# Designing a nanobody against a bacterial Ig-like domain

The surface covered by this nanobody is formed mainly by β-strands, with hydrophobic side chains bordered by loops and acidic residues. It belongs to a bacterial Ig-like domain-containing protein from Chloroflexota. All structures and outcomes here come from computer prediction, with nothing measured in the laboratory.

Target sequence: MTFNLALDFEGIGDESVVRSDTVLLRGRTAPDAIVSVNGVIIPVQADGTFELTLALDPGPNLIEIVASDLDGNSVSSSLAIISIPEDSP

Starting nanobody: QVQLVESGGGLVQAGGSLRLSCAASGSISSGYFIGWYRQAPGKQRELVAAIFSSGRPYYADSVKGRFTLSRDNAKNTVYLQMNSLKPEDTAVYYCNVFTRNSYWGQGTQVTVSS

Predicted complex (target, then binder):
Amino acid sequence: MTFNLALDFEGIGDESVVRSDTVLLRGRTAPDAIVSVNGVIIPVQADGTFELTLALDPGPNLIEIVASDLDGNSVSSSLAIISIPEDSP
Amino acid sequence: QVQLVESGGGLVQAGGSLRLSCAASGSISSGYFIGWYRQAPGKQRELVAAIFSSGRPYYADSVKGRFTLSRDNAKNTVYLQMNSLKPEDTAVYYCNVFTRNSYWGQGTQVTVSS
Repeated sequence: MTFNLALDFEGIGDESVVRSDTVLLRGRTAPDAIVSVNGVIIPVQADGTFELTLALDPGPNLIEIVASDLDGNSVSSSLAIISIPEDSP
Repeated sequence: QVQLVESGGGLVQAGGSLRLSCAASGSISSGYFIGWYRQAPGKQRELVAAIFSSGRPYYADSVKGRFTLSRDNAKNTVYLQMNSLKPEDTAVYYCNVFTRNSYWGQGTQVTVSS
């Protein structure tokens, strides 16, 4: 197998600053891969896409994503996201 | 565990400068996020300045151009140089180091008189 085990993200990247207490994590990996986010396995579509809305703590958040294939290969990524929720006095 | 001790706060006249220090009891070179927050009375804590693991800085619009964050990994110390201070910068300033856990200092008071 010469496929690279892909793990790509859309709309959000490492070292992002967001004005919300949530973030939409969207990405793509190999079609038969298993994806976990912070240790929790999430649904992956037949085309390898996945998405998950995550709640964020105020301030720094670390999101760890691991994709694994059936051959035992894995790839991981860590996204550091700073949440600065809107404040309405 | 990482423990943080802030210092360098105090009373300063508008237009003055202060340099805040945050000494860590462990290594901060492995942090994903290192920076400073502040909280004024009756306000929510806000991010002032941060440096990411890549070295990429972030500054809040209200302090951009006036504040500079730096770190000295050999001394396990993070600095916030605050120039051209304004009364609205008055707050308790907190150092934050984020790894797999979030570590906060106890805060240091900065008061800027008009």

Residues are numbered sequentially along each chain, without an antibody numbering scheme. Every replacement is in the nanobody, and each variant is compared with the template, the best design so far.

## Serine 29 to glycine

Ser29, in CDR1, has no stable contact with the target. With glycine there, predicted affinity is essentially unchanged, and the starting design remains the template. Gly29 makes no lasting contact either, so this side chain appears dispensable.

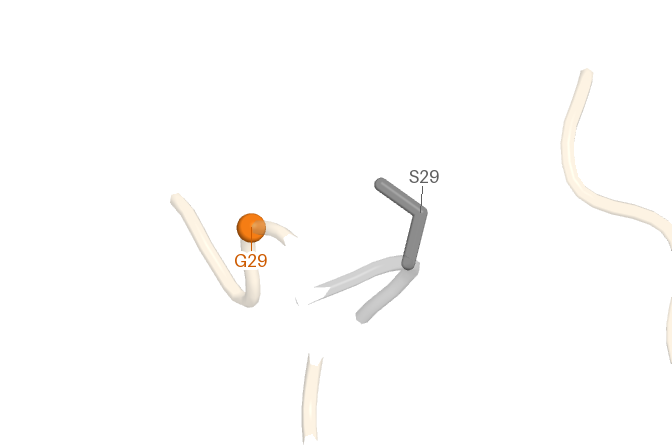
Serine 29 to glycine, with the old residue gray and the new orange; target residues, blue in these close-ups, are too distant to appear. Each close-up shows one of several predicted models, with close polar atoms joined by dashes; a bond that most other predictions lack is treated as absent in the text.

## Phenylalanine 52 to valine, tyrosine 58 to isoleucine, serine 102 to leucine

In CDR2, Phe52 rests on target Glu15 and Ile82, and Tyr58 on target Val17 and Ile84. Ser102, in CDR3, grazes target Pro60.

The variant scores level with the template and is set aside. The nanobody shifts, placing Val52 on target Val17 and Ile82 and Ile58 on Ile84, while Leu102 remains peripheral. Its Tyr37 gains a hydrogen bond to the backbone of target Pro58, but Ser54 loses its backbone bond to target Glu15. Gains and losses may cancel.

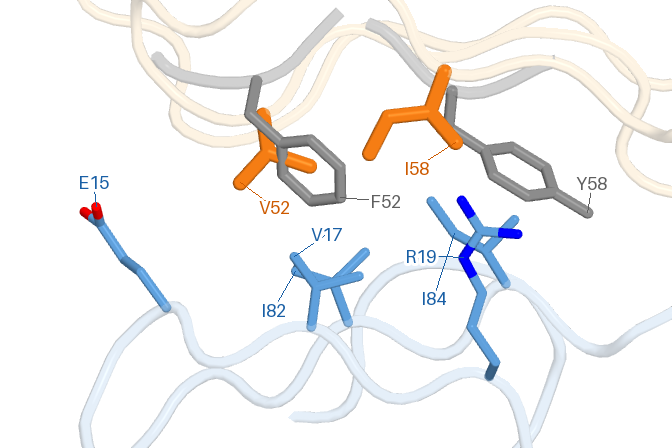
Phenylalanine 52 to valine and tyrosine 58 to isoleucine, near target Glu15, Val17, Ile82 and Ile84.

## Tyrosine 32 to asparagine, phenylalanine 33 to tyrosine, serine 53 to tyrosine, tyrosine 58 to phenylalanine

In CDR1, Tyr32 covers target Leu62, Ser78 and Ala80, and Phe33 meets Pro60 and Ile82. Ser53 brushes target Glu15, while Tyr58 lies on Val17 and Ile84.

Predicted affinity falls, and the template stands. No reliable pose emerges. Small, polar asparagine may cover Leu62 poorly, although the replacements cannot be judged separately.

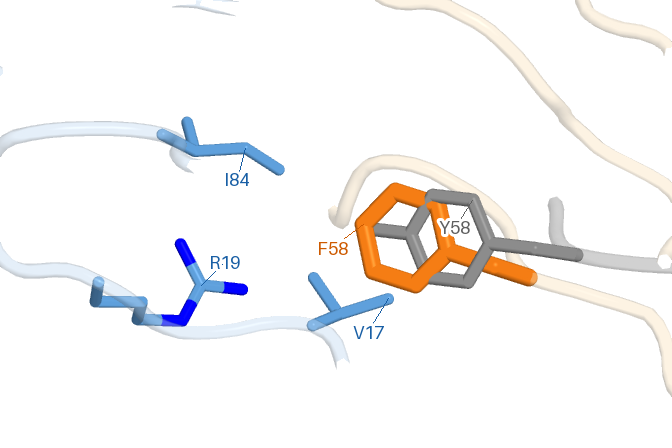
Tyrosine 58 to phenylalanine, near target Val17, Arg19 and Ile84.

## Phenylalanine 52 to tyrosine, tyrosine 58 to methionine, arginine 100 to tryptophan

Phe52 and Tyr58 cover the target patch around Val17, Ile82 and Ile84. Arg100, in CDR3, forms a salt bridge with target Glu64.

This variant scores far below the template and is discarded. Its placement is uncertain, but tryptophan cannot form a salt bridge, which may be part of the cost.

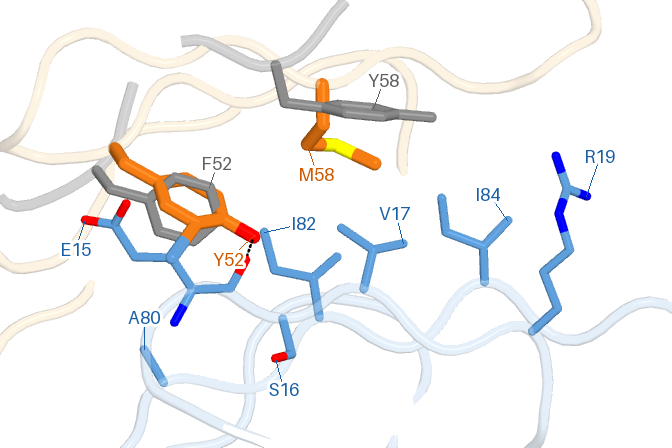
Phenylalanine 52 to tyrosine and tyrosine 58 to methionine, near target Glu15, Val17, Ile82 and Ile84.

## Asparagine 96 to alanine

Asn96, in CDR3, only skims target Pro60. The alanine variant is predicted to bind about equally well and is not kept. Ala96 has no persistent contact. Nanobody Tyr32 gains packing on target Pro60 and Asn61 and a hydrogen bond to the Leu62 backbone, perhaps compensating as Phe98 withdraws from Asn61 and Leu62.

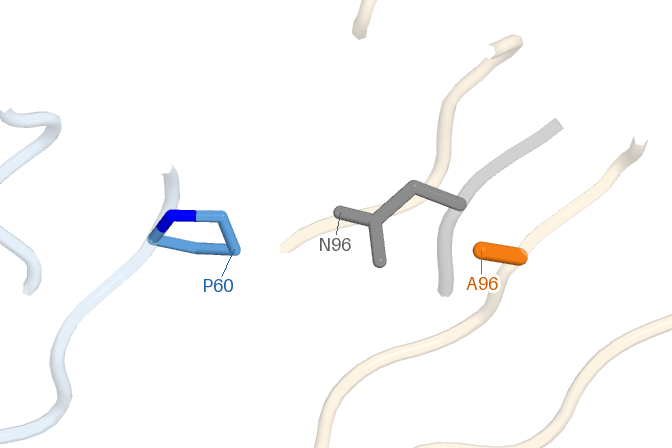
Asparagine 96 to alanine, beside target Pro60.

## Phenylalanine 98 to proline

Phe98, in CDR3, lies along target Pro60, Asn61 and Leu62. Predicted affinity rises with proline, and this variant becomes the template.

Pro98 touches the same residues in a shifted pose. Nanobody Phe33 now reaches target Ala80 and framework Leu47 reaches Gly59, although they are offset by lost contacts from Tyr32 to Leu62 and Leu47 to Ile82. A smaller nonpolar side chain may let the surfaces settle together more comfortably.

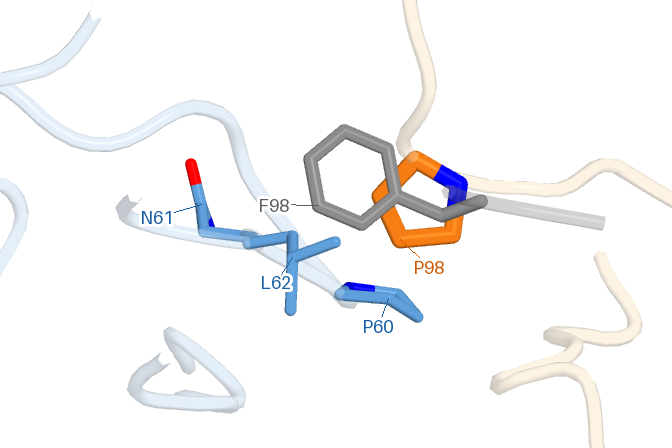
Phenylalanine 98 to proline, against target Pro60, Asn61 and Leu62.

## Glycine 35 to alanine, serine 53 to valine, serine 54 to aspartate, proline 98 to phenylalanine

Gly35, in CDR1, and Ser53 lie at the fringes of target Pro60 and Glu15, respectively. Ser54 hydrogen-bonds to Glu15, and Pro98 contacts target Pro60 through Leu62.

The variant is predicted to bind much worse and is dropped, with no dependable pose. It undoes the favorable proline replacement, and Asp54 would probably repel the target's Glu15.

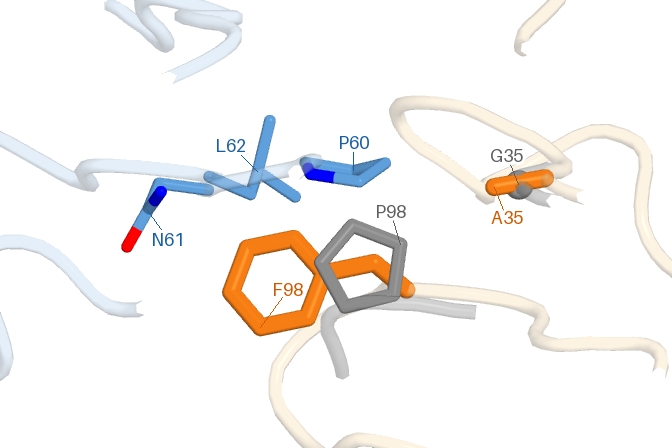
Proline 98 to phenylalanine and glycine 35 to alanine, near target Pro60, Asn61 and Leu62.

## Glycine 31 to isoleucine, phenylalanine 33 to isoleucine, serine 53 to arginine

Gly31, in CDR1, makes no regular contact. Phe33 sits on target Pro60, Asn61, Ala80 and Ile82, and Ser53 just reaches Glu15.

The combination scores above the template and takes its place. Ile33 retains Pro60, Ala80 and Ile82, while neighboring Tyr32 gains target Leu62 and Ser78. Ile31 stays clear, and Arg53 only brushes Glu15. A snugger hydrophobic fit or attraction to the acidic target could contribute, but neither is tested alone.

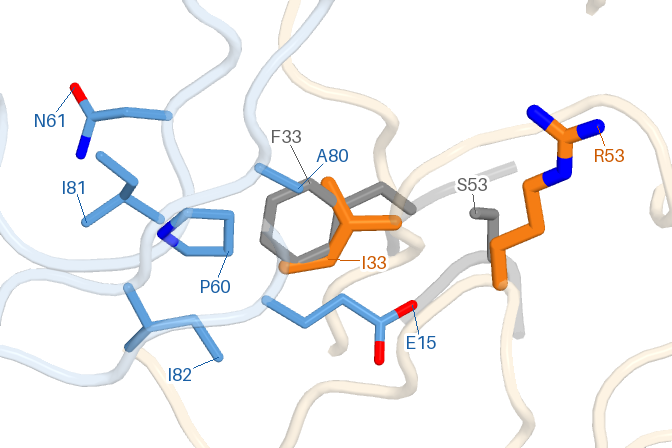
Phenylalanine 33 to isoleucine and serine 53 to arginine, near target Glu15, Pro60, Ala80 and Ile82.

## Alanine 50 to methionine, phenylalanine 52 to leucine, arginine 56 to tyrosine, proline 98 to glutamate

In CDR2, Ala50 lightly touches target Pro60 and Ile82, Phe52 spans Glu15, Val17, Ala80 and Ile82, and Arg56 hydrogen-bonds to the Glu15 backbone. Pro98 meets target Pro60 and Asn61.

Predicted affinity falls steeply, so the template is retained. The model cannot place this variant with confidence. Met50 may crowd the interface, and Glu98 would bring charge to a largely nonpolar contact.

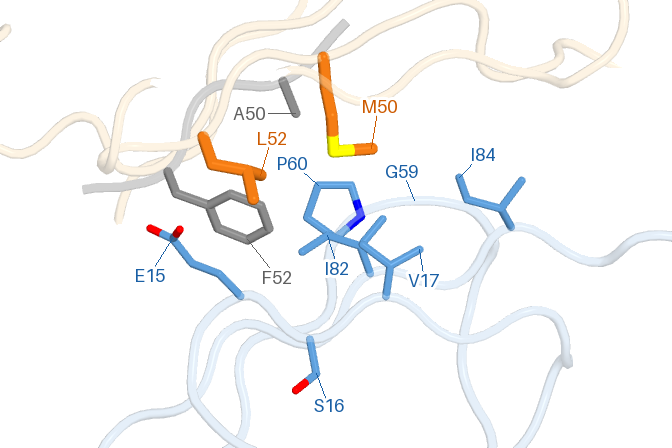
Phenylalanine 52 to leucine and alanine 50 to methionine, near target Glu15, Val17, Pro60 and Ile82.

## Serine 54 to arginine

Ser54 hydrogen-bonds to target Glu15 through both backbone and side chain. With arginine, predicted affinity is lower, and serine stays.

Arg54 keeps the backbone bond, lies against Glu15 and forms a salt bridge with it, so the contacts alone do not explain the decline. An exposed salt bridge may be worth less than serine's short hydrogen bond, given the cost of immobilizing a long side chain.

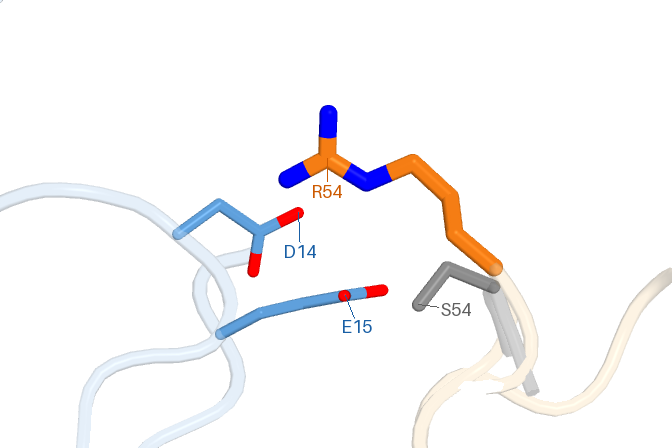
Serine 54 to arginine, beside target Asp14 and Glu15.

## Tyrosine 32 to glutamine, isoleucine 33 to aspartate, arginine 56 to glutamine, proline 98 to isoleucine

Tyr32 covers target Leu62 and Ser78, and Ile33 covers Pro60, Ala80 and Ile82. Arg56 bonds to the target's Glu15 backbone, and Pro98 adjoins Pro60 and Asn61.

Predicted affinity is far lower, and the variant is rejected. No convincing pose is found. Burying aspartate among hydrophobic residues is a plausible cause, since it must shed water without gaining a polar partner.

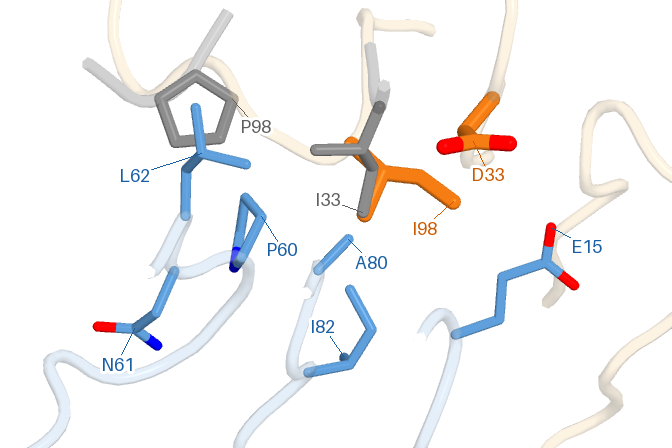
Isoleucine 33 to aspartate and proline 98 to isoleucine, near target Pro60, Leu62, Ala80 and Ile82.

## Glycine 35 to aspartate, arginine 53 to serine, arginine 56 to glutamine, arginine 100 to isoleucine

Gly35 and Arg53 graze target Pro60 and Glu15, respectively. Arg56 bonds to the Glu15 backbone, and Arg100 in this template leans on target Asn38.

The variant scores far below the template, which is kept. Its pose is unresolved, but removing arginines while adding aspartate probably weakens attraction to this acidic target.

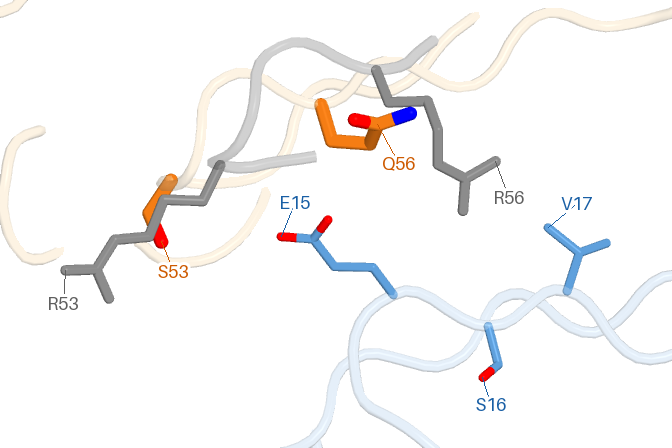
Arginine 56 to glutamine and arginine 53 to serine, near target Glu15, Ser16 and Val17.

## Isoleucine 33 to methionine

Ile33 fits against target Pro60, Ala80 and Ile82. The methionine variant is predicted to bind worse, so isoleucine remains. Met33 keeps Pro60 and Ile82 but loses Ala80, and a new hydrogen bond from nanobody Tyr32 to target Ser78 evidently does not compensate. A compact, branched side chain seems to fill this site better than a flexible one.

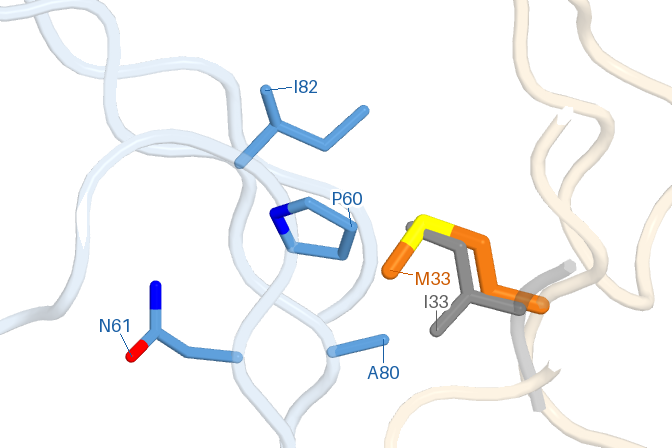
Isoleucine 33 to methionine, near target Pro60, Asn61, Ala80 and Ile82.

## Phenylalanine 52 to tyrosine, serine 54 to glycine, arginine 56 to lysine

These CDR2 residues all engage target Glu15, Phe52 by packing and the others by hydrogen bonds. Phe52 also touches target Val17, Ala80 and Ile82.

Predicted affinity falls sharply, and the template is unchanged. There is no trustworthy pose to inspect. Glycine removes the serine hydroxyl, and Tyr52 may push a polar group into a hydrophobic patch.

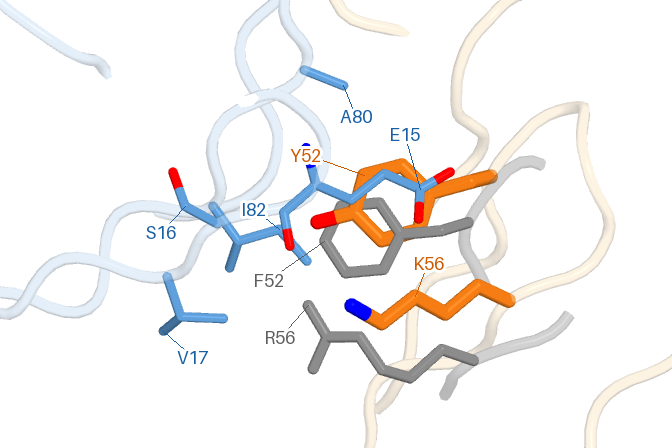
Phenylalanine 52 to tyrosine and arginine 56 to lysine, near target Glu15, Val17, Ala80 and Ile82.

## Tyrosine 32 to tryptophan, proline 98 to leucine

Tyr32 rests on target Leu62 and Ser78, and Pro98 on Pro60 and Asn61. The pair is predicted to bind better and is carried forward.

Trp32 extends to target Ala80 and Leu98 to Leu62. Nanobody Leu47 moves from target Pro60 to Ile82 and Ile84, while Phe52 and Tyr58 give up some packing. Fuller hydrophobic coverage around Leu62 is a likely explanation, though either replacement could dominate.

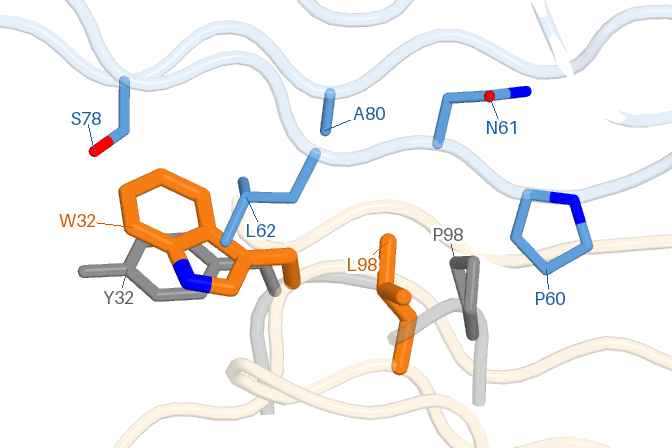
Proline 98 to leucine and tyrosine 32 to tryptophan, against target Pro60, Asn61, Leu62, Ser78 and Ala80.

## Serine 29 to glycine, serine 30 to isoleucine, isoleucine 34 to threonine, arginine 56 to lysine

Ser29, Ser30 and Ile34, all in CDR1, have no sustained target contacts. Arg56 lies against target Glu15 and bonds to its backbone.

Predicted affinity is higher, making this variant the template. Lys56 preserves the hydrogen bond, nanobody Phe52 gains target Ser16, and the replaced CDR1 residues remain out of contact. These small differences do not clearly explain the gain, which may involve loop shape.

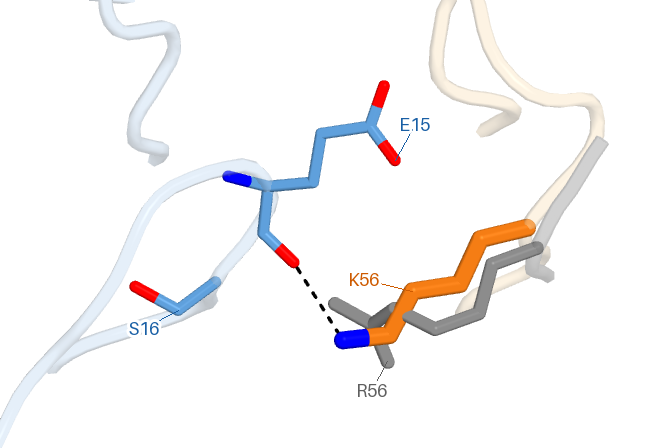
Arginine 56 to lysine, beside target Glu15 and Ser16.

## What the predictions favor

The best design carries Gly29, Ile30, Ile31, Trp32, Ile33, Thr34, Arg53, Lys56 and Leu98. It scores far above the starting nanobody, with a confidently modelled interface.

Final nanobody: QVQLVESGGGLVQAGGSLRLSCAASGSIGIIWITGWYRQAPGKQRELVAAIFRSGKPYYADSVKGRFTLSRDNAKNTVYLQMNSLKPEDTAVYYCNVLTRNSYWGQGTQVTVSS

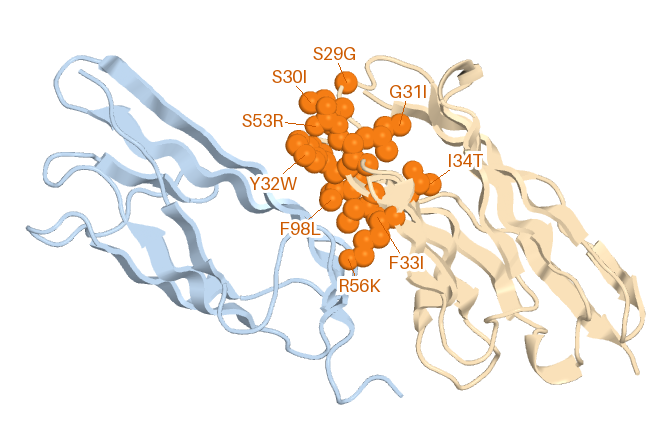
The final complex, with the target pale blue, the nanobody pale orange and side chains that differ from the start as orange spheres.

The predictions favor a closely fitted hydrophobic center. A large aromatic at position 32 covers target Leu62 and Ser78, branched Ile33 meets Pro60, Ala80 and Ile82, and a medium-sized nonpolar residue at 98 lies along Pro60 to Leu62. Nanobody Leu47, Phe52 and Tyr58 extend the cover over target Ile82, Ile84 and Val17, although smaller hydrophobic residues at 52 and 58 are tolerated in one combination.

At the edges, the target favors polar partners: small Ser54 and basic residues at 53 and 56 around its Glu15, and Arg100 opposite its Glu64.

Methionine at 33 and arginine at 54 are best avoided, since each lowers predicted affinity on its own. Acidic residues in the interface, polar amides at 32, tyrosine at 52 and loss of Arg100 also appear unfavorable, though that evidence comes only from combined replacements.